Nanobody substitutions against a Streptomyces MBL fold metallo-hydrolase

The starting design was a 121-residue nanobody, numbered sequentially along its chain, directed at a Streptomyces MBL fold metallo-hydrolase. All structures and binding outcomes here were computed, and none was measured.

Target: MAGVRPARGTRRRPRPRQAQHARRRVPSPRVPSRRPLRIGPFTVGTRLLPHFVPNAGLRISTPDAVLVYTGDTGPSEDIPRLAEGADLFLSEATYVHRVPSPGDAPYLLTARLAGEYARQAGAARLLLTHLWPGTDTGAALEAAGEAFAGSLDIAAPDLVVDL

Starting nanobody: EVQLVESGGGLVQAGGSLRLSCAASGRTISSYDLGWFRQAPGKERTFVARIYSKDGSTYYADSVKGRFTISRDNAKNTVYLQMNSLKPEDTAIYYCAALDTAEVLGLKYYWGQGTQVTVSS

Backbone model:
């Protein structure tokens, strides 16, 4: 079955009006679409997620596996929809329980909320990434694990996950 | 290595019920996350249901929620899928899958051979 179509027409305006971040980490998105893209053996779905600069979460499928990557994002009901039934859910988790700055809270996740989204999506495995430097990784795993019963770890340099 | 064999598929009319079984051998299933997937003709295999080894919690795809129930019997080394209120859209080959939760760096599913479920109108 094809992946989930992007959900549009949320409770908010269809397009963002927020100023873009002054500095970019990633080139402007070029993935346009309501329809999944085929790129070689992969089917790629996207969904706009809230962040300081435009961000598309990715759902990447082969006949063998489904990988979802949030990219940098704040809280959104579209995250568990994007990640539905994923074999591997790679989620940003900048903080453990609370984003300290109210101005940043709409645009970043906590490990606790990433775990809750993994639970809501029924993911097989959650990998947390984009932790703020100095974050207690044990506390992050504990916070996510309070919500999520599946396999759980921190993404690290040189980590290889066979799909 | 765990080996999985599904049974219980067949032809059933819409509105009917079937119970699929997946017998495991080689390893006990108690340390595995277990799931059911299905593949309709000409389509990719899709997720149906999962039961987690850590706490026995379950998750279902939206298309089957409320109609299907996954369960496990560790004493019989078997996982089940009870399928009620079947619809023609449920027609597919159903696969049992096991994911070893001790494999931190890999996501290696062990798959059964599949069992055909056909729901006629």
């Amino acid at each position: 079955m094809a992946g989930v179509r992007p959900a549009r027409g949320t409770r908010r305006r269809p397009r963002p009006r927020q100023a873009q971040h002054a500095r970019r980490r990633v080139p402007s998105p070029r993935v346009p679409s309501r329809r999944p893209l085929r790129i070689g053996p992969f089917t790629v779905g996207t969904r706009l997620l809230p962040h300081f600069v435009p961000n598309a979460g990715l759902r990447i499928s082969t006949p063998d596996a489904v990988l979802v990557y949030t990219g940098d994002t704040g809280p959104s009901e579209d995250i568990p929809r994007l990640a539905e039934g994923a074999d591997l859910f790679l989620s940003e988790a900048t903080y453990v329980h609370r984003v300290p700055s109210p101005g940043d809270a709409p645009y970043l996740l906590t490990a606790r909320l990433a775990g809750e989204y993994a639970r809501q999506a029924g993911a097989a495995r959650l990998l947390l990434t984009h932790l703020w430097p100095g974050t207690d990784t044990g506390a992050a795993l504990e916070a996510a694990g309070e919500a999520f019963a599946g396999s759980l770890d921190i993404a690290a340099p040189d980590l290889v996950v066979d799909l | 290595e765990v080996q999985l064999v599904e049974s219980g598929g067949g032809l059933v009319q819409a509105g009917g019920s079937l119970r699929l079984s997946c017998a495991a051998s080689g390893r006990t299933i108690s340390s595995y996350d277990l799931g059911w997937f299905r593949q309709a003709p000409g389509k990719e295999r899709t997720f149906v249901a999962r039961i987690y080894s850590k706490d026995g919690s379950t998750y279902y795809a939206d298309s089957v929620k409320g109609r299907f129930t996954i369960s496990r019997d560790n004493a019989k080394n078997t996982v089940y899928l009870q399928m009620n209120s079947l619809k023609p859209e449920d027609t597919a080959i159903y696969y049992c899958a096991a994911l070893d939760t001790a494999e931190v760096l890999g996501l290696k599913y062990y798959w059964g051979q599949g069992t055909q479920v056909t729901v006629s109108s």

The nanobody sat across target loops and neighboring strands. In CDR2, Arg50, Tyr52 and Tyr59 hydrogen-bonded to the target backbone between Ala121 and Ala123, and Lys54 rested on target Ala149. CDR3 engaged target Asp87, Arg125, Asp162 and Leu163. In the framework, Phe47 lay against target Gly85, and Asp62 made a backbone hydrogen bond with target Glu84 despite their like charges.

Round 1 tried V104Y/L107W in CDR3. Val104 had a backbone hydrogen bond with target Arg125, while Leu107 touched target Asp87 and Leu163 and paired backbones with Asp162. The variant fell far behind the starting design in the prediction. No reliable pose emerged, perhaps because the aromatic rings were too bulky for this stretch.

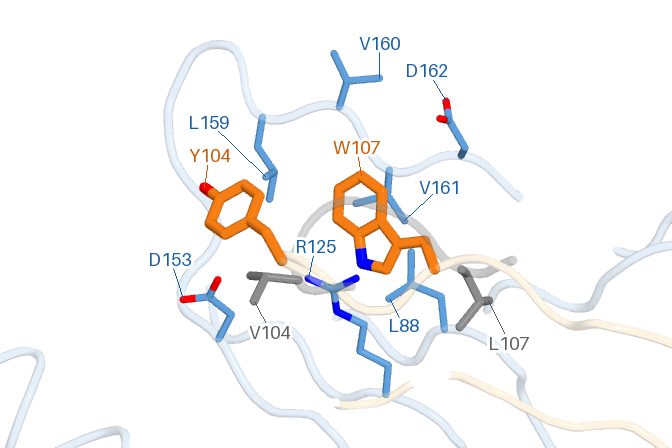
V104Y/L107W overlaid on the starting pose near target Arg125 and Asp162, with old side chains gray, new ones orange and target residues blue. Throughout, dashed lines are the polar contacts of just the one model drawn; a bond that most other predictions lack is treated as absent in the text.

Round 2 introduced Y59K/Y109E. Tyr59 had covered target Gln120 to Gly122, and Tyr109 in CDR3 had leaned on and hydrogen-bonded to target Asp87. Computed binding dropped sharply, and the placement became uncertain. A glutamate could be repelled by Asp87, though the lysine may also have contributed.

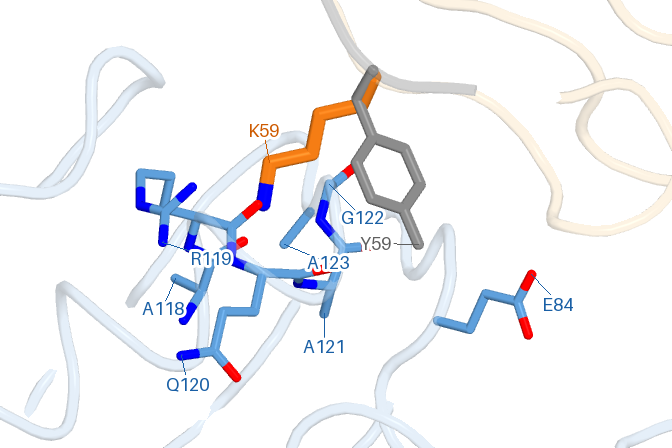
Y59K overlaid on the starting pose near target Gln120, Ala121 and Gly122.

Round 3 tested Y52D/L107Y. Tyr52 had hydrogen-bonded to the backbone of target Gly122 and Ala123 while lying across Phe148 to Gly150; Leu107 had sat against target Asp87 and Leu163. The pair underperformed badly in silico, with no dependable pose. A short, charged aspartate probably could not replace the ring, and tyrosine may have crowded position 107.

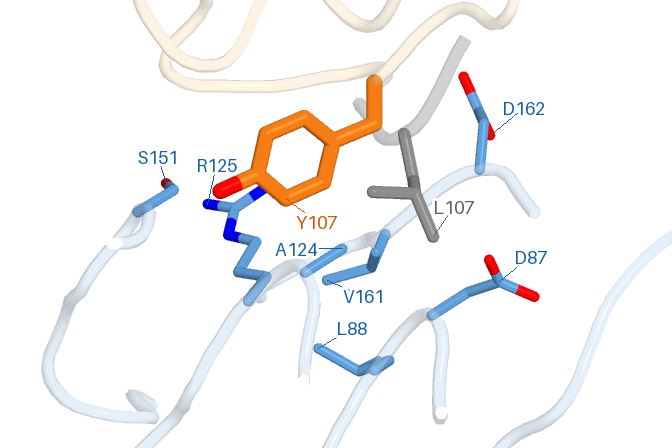
L107Y overlaid on the starting pose near target Asp87, Arg125 and Asp162.

Round 4 made E103G/L107I, changing Glu103, which had a backbone hydrogen bond with target Arg125, and the leucine beside target Asp87 and Leu163. This variant came out ahead in the prediction and became the current lead. Gly103 made no lasting contact, but Ile107 kept the leucine's contacts and added target Arg125 and Val161. Its earlier branching may have filled this largely nonpolar patch better, although the glycine's share could not be separated.

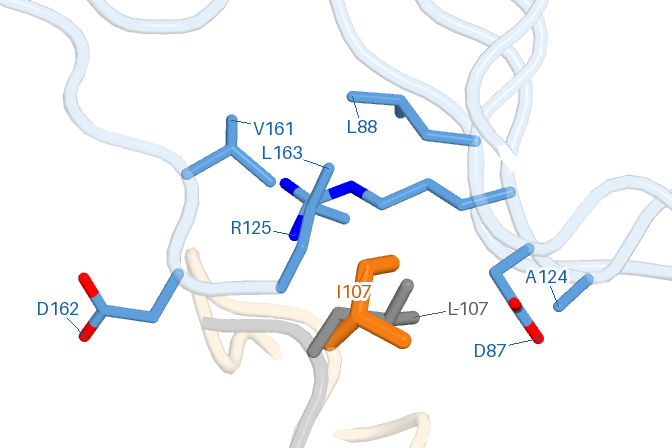
L107I among target Asp87, Arg125, Val161 and Leu163.

Round 5 applied D33S/Y59N to the current lead. Asp33 in CDR1 had only grazed target Ala124, Gly150 and Ser151, and Tyr59 had rested on target Glu84, Ala121 and Gly122. By the model, the variant was much less likely to bind, and its position was unresolved. Losing the charge at 33 or placing a polar amide at 59 could have been responsible.

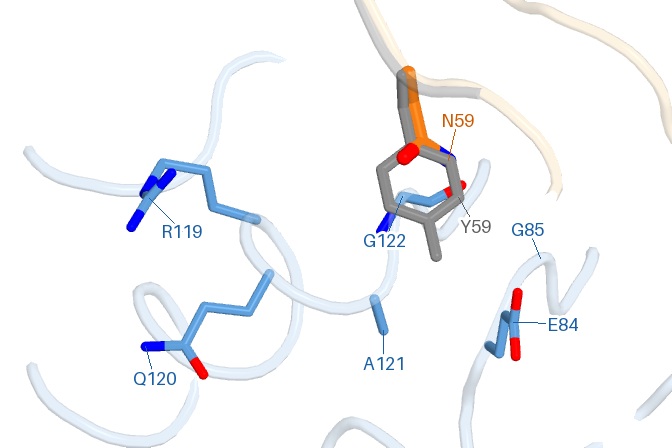
Y59N overlaid on the lead's pose near target Glu84, Ala121 and Gly122.

Round 6 paired D33N/D55P. Both aspartates had been marginal contacts, Asp33 near target Ser151 and Asp55 in CDR2 near target Ala149. Computed binding fell steeply, leaving no trustworthy pose. Such light contacts did not explain the loss; the charge at 33 may have mattered, or proline may have distorted CDR2.

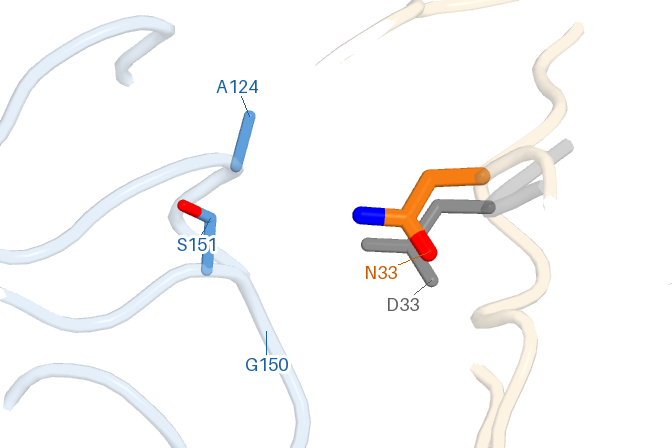
D33N beside target Ala124, Gly150 and Ser151.

Round 7 brought S57P/V104S. Ser57 in CDR2 had brushed target Ala149, and Val104 had its backbone hydrogen bond with target Arg125. The variant came out behind the current lead in the prediction. Pro57 settled against Ala149 and Ser104 kept the hydrogen bond, so the contacts offered no clear cause. Loop strain or the loss of a nonpolar side chain remained possible.

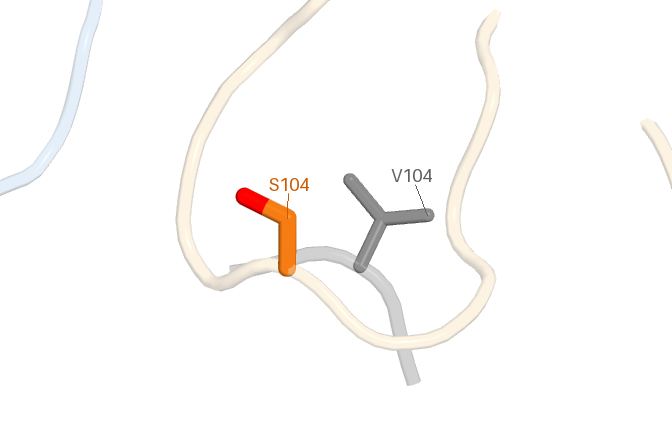
V104S, with no target residue close enough to be drawn.

Round 8 examined R50V/K54S. Arg50 had hydrogen-bonded to the backbone of target Gly122 and touched Ala124; Lys54 had reached the backbone of target Gly145 and rested on Ala149. The design was far less likely to bind, by the model, and found no convincing pose. Both replacements were probably too short to reach those backbone carbonyls.

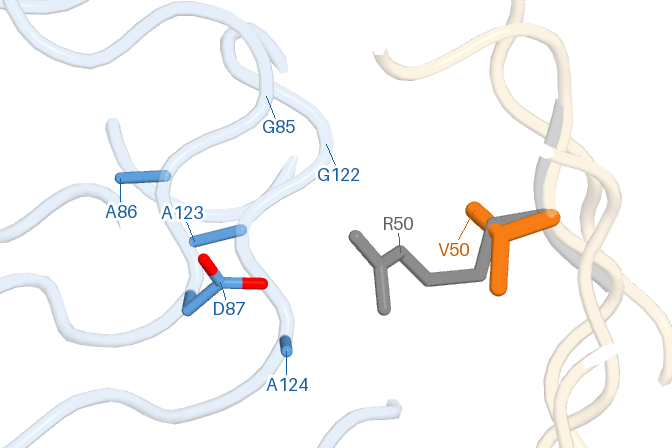
R50V overlaid on the lead's pose near target Gly122 and Ala124.

Round 9 combined S57D/I107V/Y109F. Ser57 had skimmed target Ala149, Ile107 had filled the patch around target Val161 and Leu163, and Tyr109 had hydrogen-bonded to target Asp87. The combination underperformed heavily in silico and could not be placed reliably. Phenylalanine lacked the hydroxyl for Asp87, valine offered less packing surface and aspartate added a charge, any of which might have hurt.

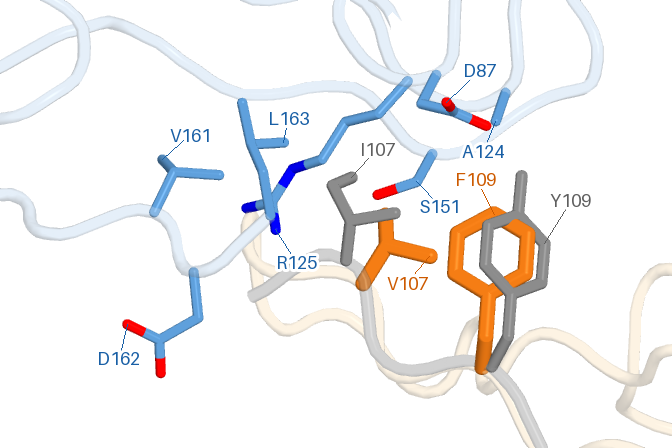
I107V and Y109F overlaid on the lead's pose near target Asp87, Val161 and Leu163.

Round 10 tried Y52M/I107S, replacing the ring over target Phe148 to Gly150 and the isoleucine against target Val161 and Leu163. Computed binding went far down, with no settled pose. Methionine could not supply the tyrosine's hydroxyl, and serine likely left the nonpolar patch unfilled.

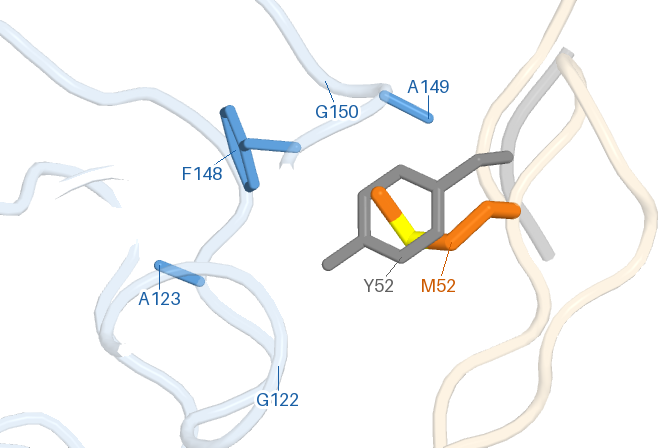
Y52M beside target Gly122, Ala123 and Phe148 to Gly150.

Round 11 introduced R50Y/Y52V at neighboring residues that had both hydrogen-bonded to the backbone of target Gly122. The variant trailed the current lead widely in the prediction, and its orientation was uncertain. A tyrosine at 50 apparently could not stand in for the original arginine and tyrosine together.

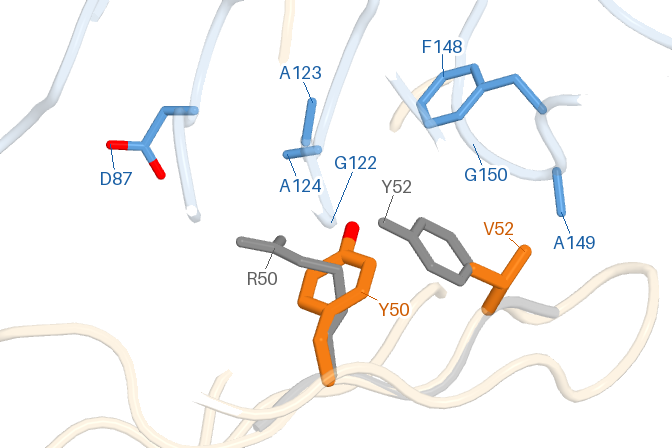
R50Y/Y52V overlaid on the lead's pose near target Gly122, Ala124 and Ala149.

Round 12 tested T101G/A102S/G106V in CDR3. Thr101 and Ala102 had no persistent target contacts, while Gly106 had a backbone hydrogen bond with target Arg125. The variant outperformed the current lead in silico and replaced it. Gly101 only grazed target Arg125 and Ser151, Ser102 stayed clear, and Val106 lost the hydrogen bond and brushed target Asp162.

The gains lay elsewhere: target Arg125 now formed a salt bridge with Asp33, packed against Leu99 and made a backbone hydrogen bond with Gly103, while framework Glu44 left target Pro63. The substitutions seemed to have reshaped CDR3 around the arginine, though none could be credited alone.

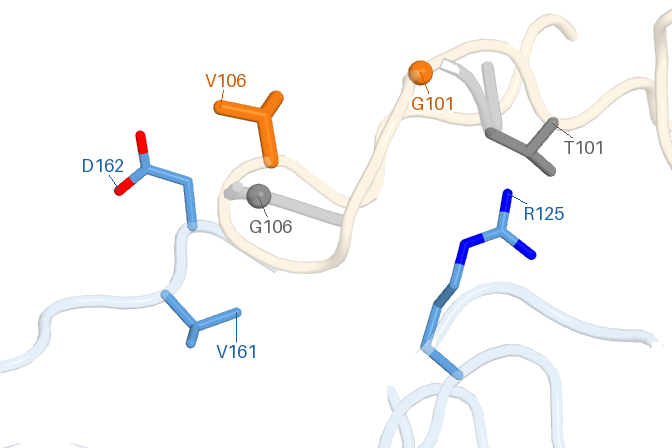
T101G and G106V near target Arg125, Val161 and Asp162.

Round 13 made D33S/K54N. Asp33 had held the salt bridge with target Arg125, and Lys54 had contacted target Gly145 and Ala149. By the model, binding became much less likely, and no firm pose was found. Serine could not keep the charge pairing, and asparagine probably lacked the lysine's reach.

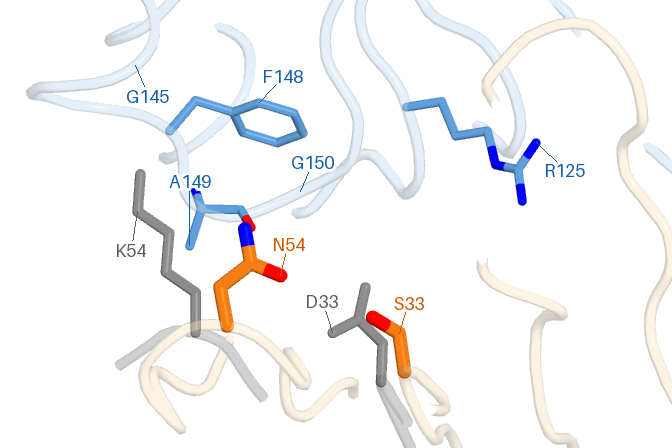
D33S/K54N near target Arg125, Gly145 and Ala149.

Round 14 applied K54G/V104L/Y109D. Lys54 had reached target Gly145, Val104 had by then nestled among target Arg125, Leu127, Ser151 and Leu152, and Tyr109 had bonded to target Asp87. Computed binding declined severely, without a credible pose. Glycine removed a side chain, leucine may have overfilled the hollow, and aspartate would likely repel Asp87.

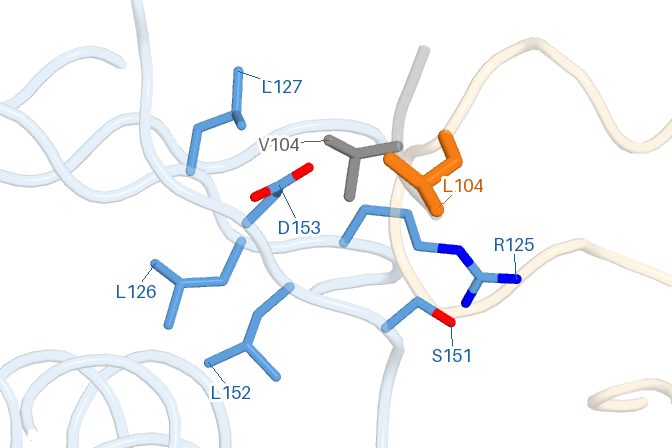
V104L overlaid on the lead's pose near target Arg125, Leu127 and Leu152.

Round 15 paired Y52Q/V104D, changing the ring on target Phe148 to Gly150 and the valine against target Leu127 and Leu152. The prediction put the variant far behind, with its placement in doubt. Glutamine lacked the flat packing face, and burying a carboxylate beside leucines was probably costly.

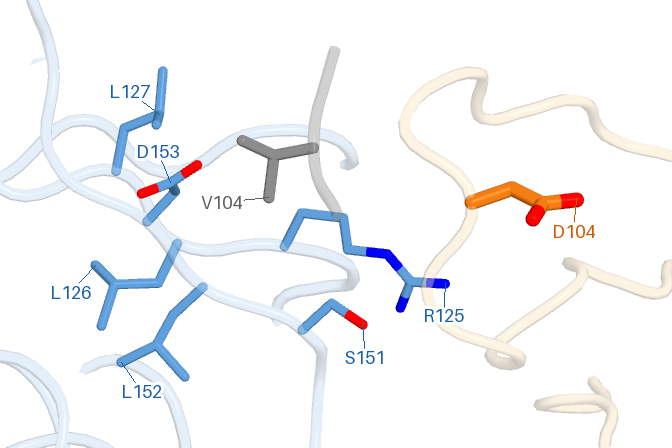
V104D overlaid on the lead's pose near target Leu127, Ser151 and Leu152.

Round 16 tried S53A/Y59V in CDR2. Ser53 had no regular target contact, and Tyr59 had spread over target Glu84 and Gln120 to Gly122. Computed binding went up, making this the current lead. Ala53 stayed off the target and Val59 touched only Gly122. Tyr52 lost its hydrogen bond to target Gly122, while Gly101 gained a backbone hydrogen bond with target Ser151. The contacts did not clearly explain the gain, but a smaller nonpolar residue at 59 may have let the nanobody settle differently.

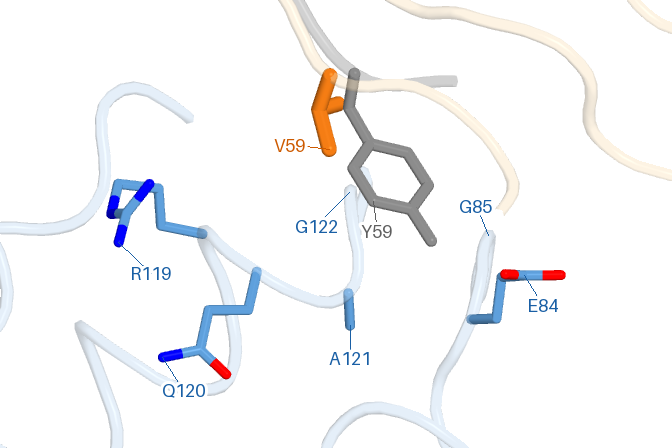
Y59V near target Glu84, Ala121 and Gly122.

That design, carrying S53A/Y59V/T101G/A102S/E103G/G106V/L107I, was the best overall. It far outperformed the start in silico, with a confidently modelled interface.

Final nanobody: EVQLVESGGGLVQAGGSLRLSCAASGRTISSYDLGWFRQAPGKERTFVARIYAKDGSTVYADSVKGRFTISRDNAKNTVYLQMNSLKPEDTAIYYCAALDGSGVLVIKYYWGQGTQVTVSS

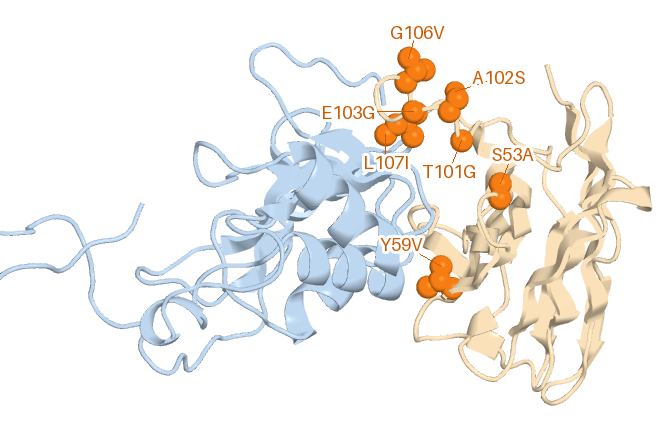
The final complex, with the target pale blue, the nanobody pale orange and substituted side chains as orange spheres.

For this target, the predictions favored surrounding its Arg125 with an acidic residue at binder position 33, packing from Leu99, Val104 and Ile107, and backbone hydrogen bonds from Asp100 and Gly103. They favored compact, branched nonpolar side chains in CDR3: valine at 104 against target Leu127 and Leu152, and isoleucine at 107 against target Leu88, Val161 and Leu163. Binder positions 105 and 107 also paired backbones with target Asp162.

Beside that core, the favored design kept Arg50 and Tyr52 as donors to the backbone of target Gly122 and Ala123, Lys54 on target Ala149, and the Tyr109 hydroxyl for target Asp87. Position 59 accepted valine in place of its ring. The predictions argued against aromatic or polar residues at 104 and 107, acids at 109, removing the charge at 33, and replacing Arg50, Tyr52 or Lys54. Because every round changed several residues together, these preferences for individual positions remained inferences.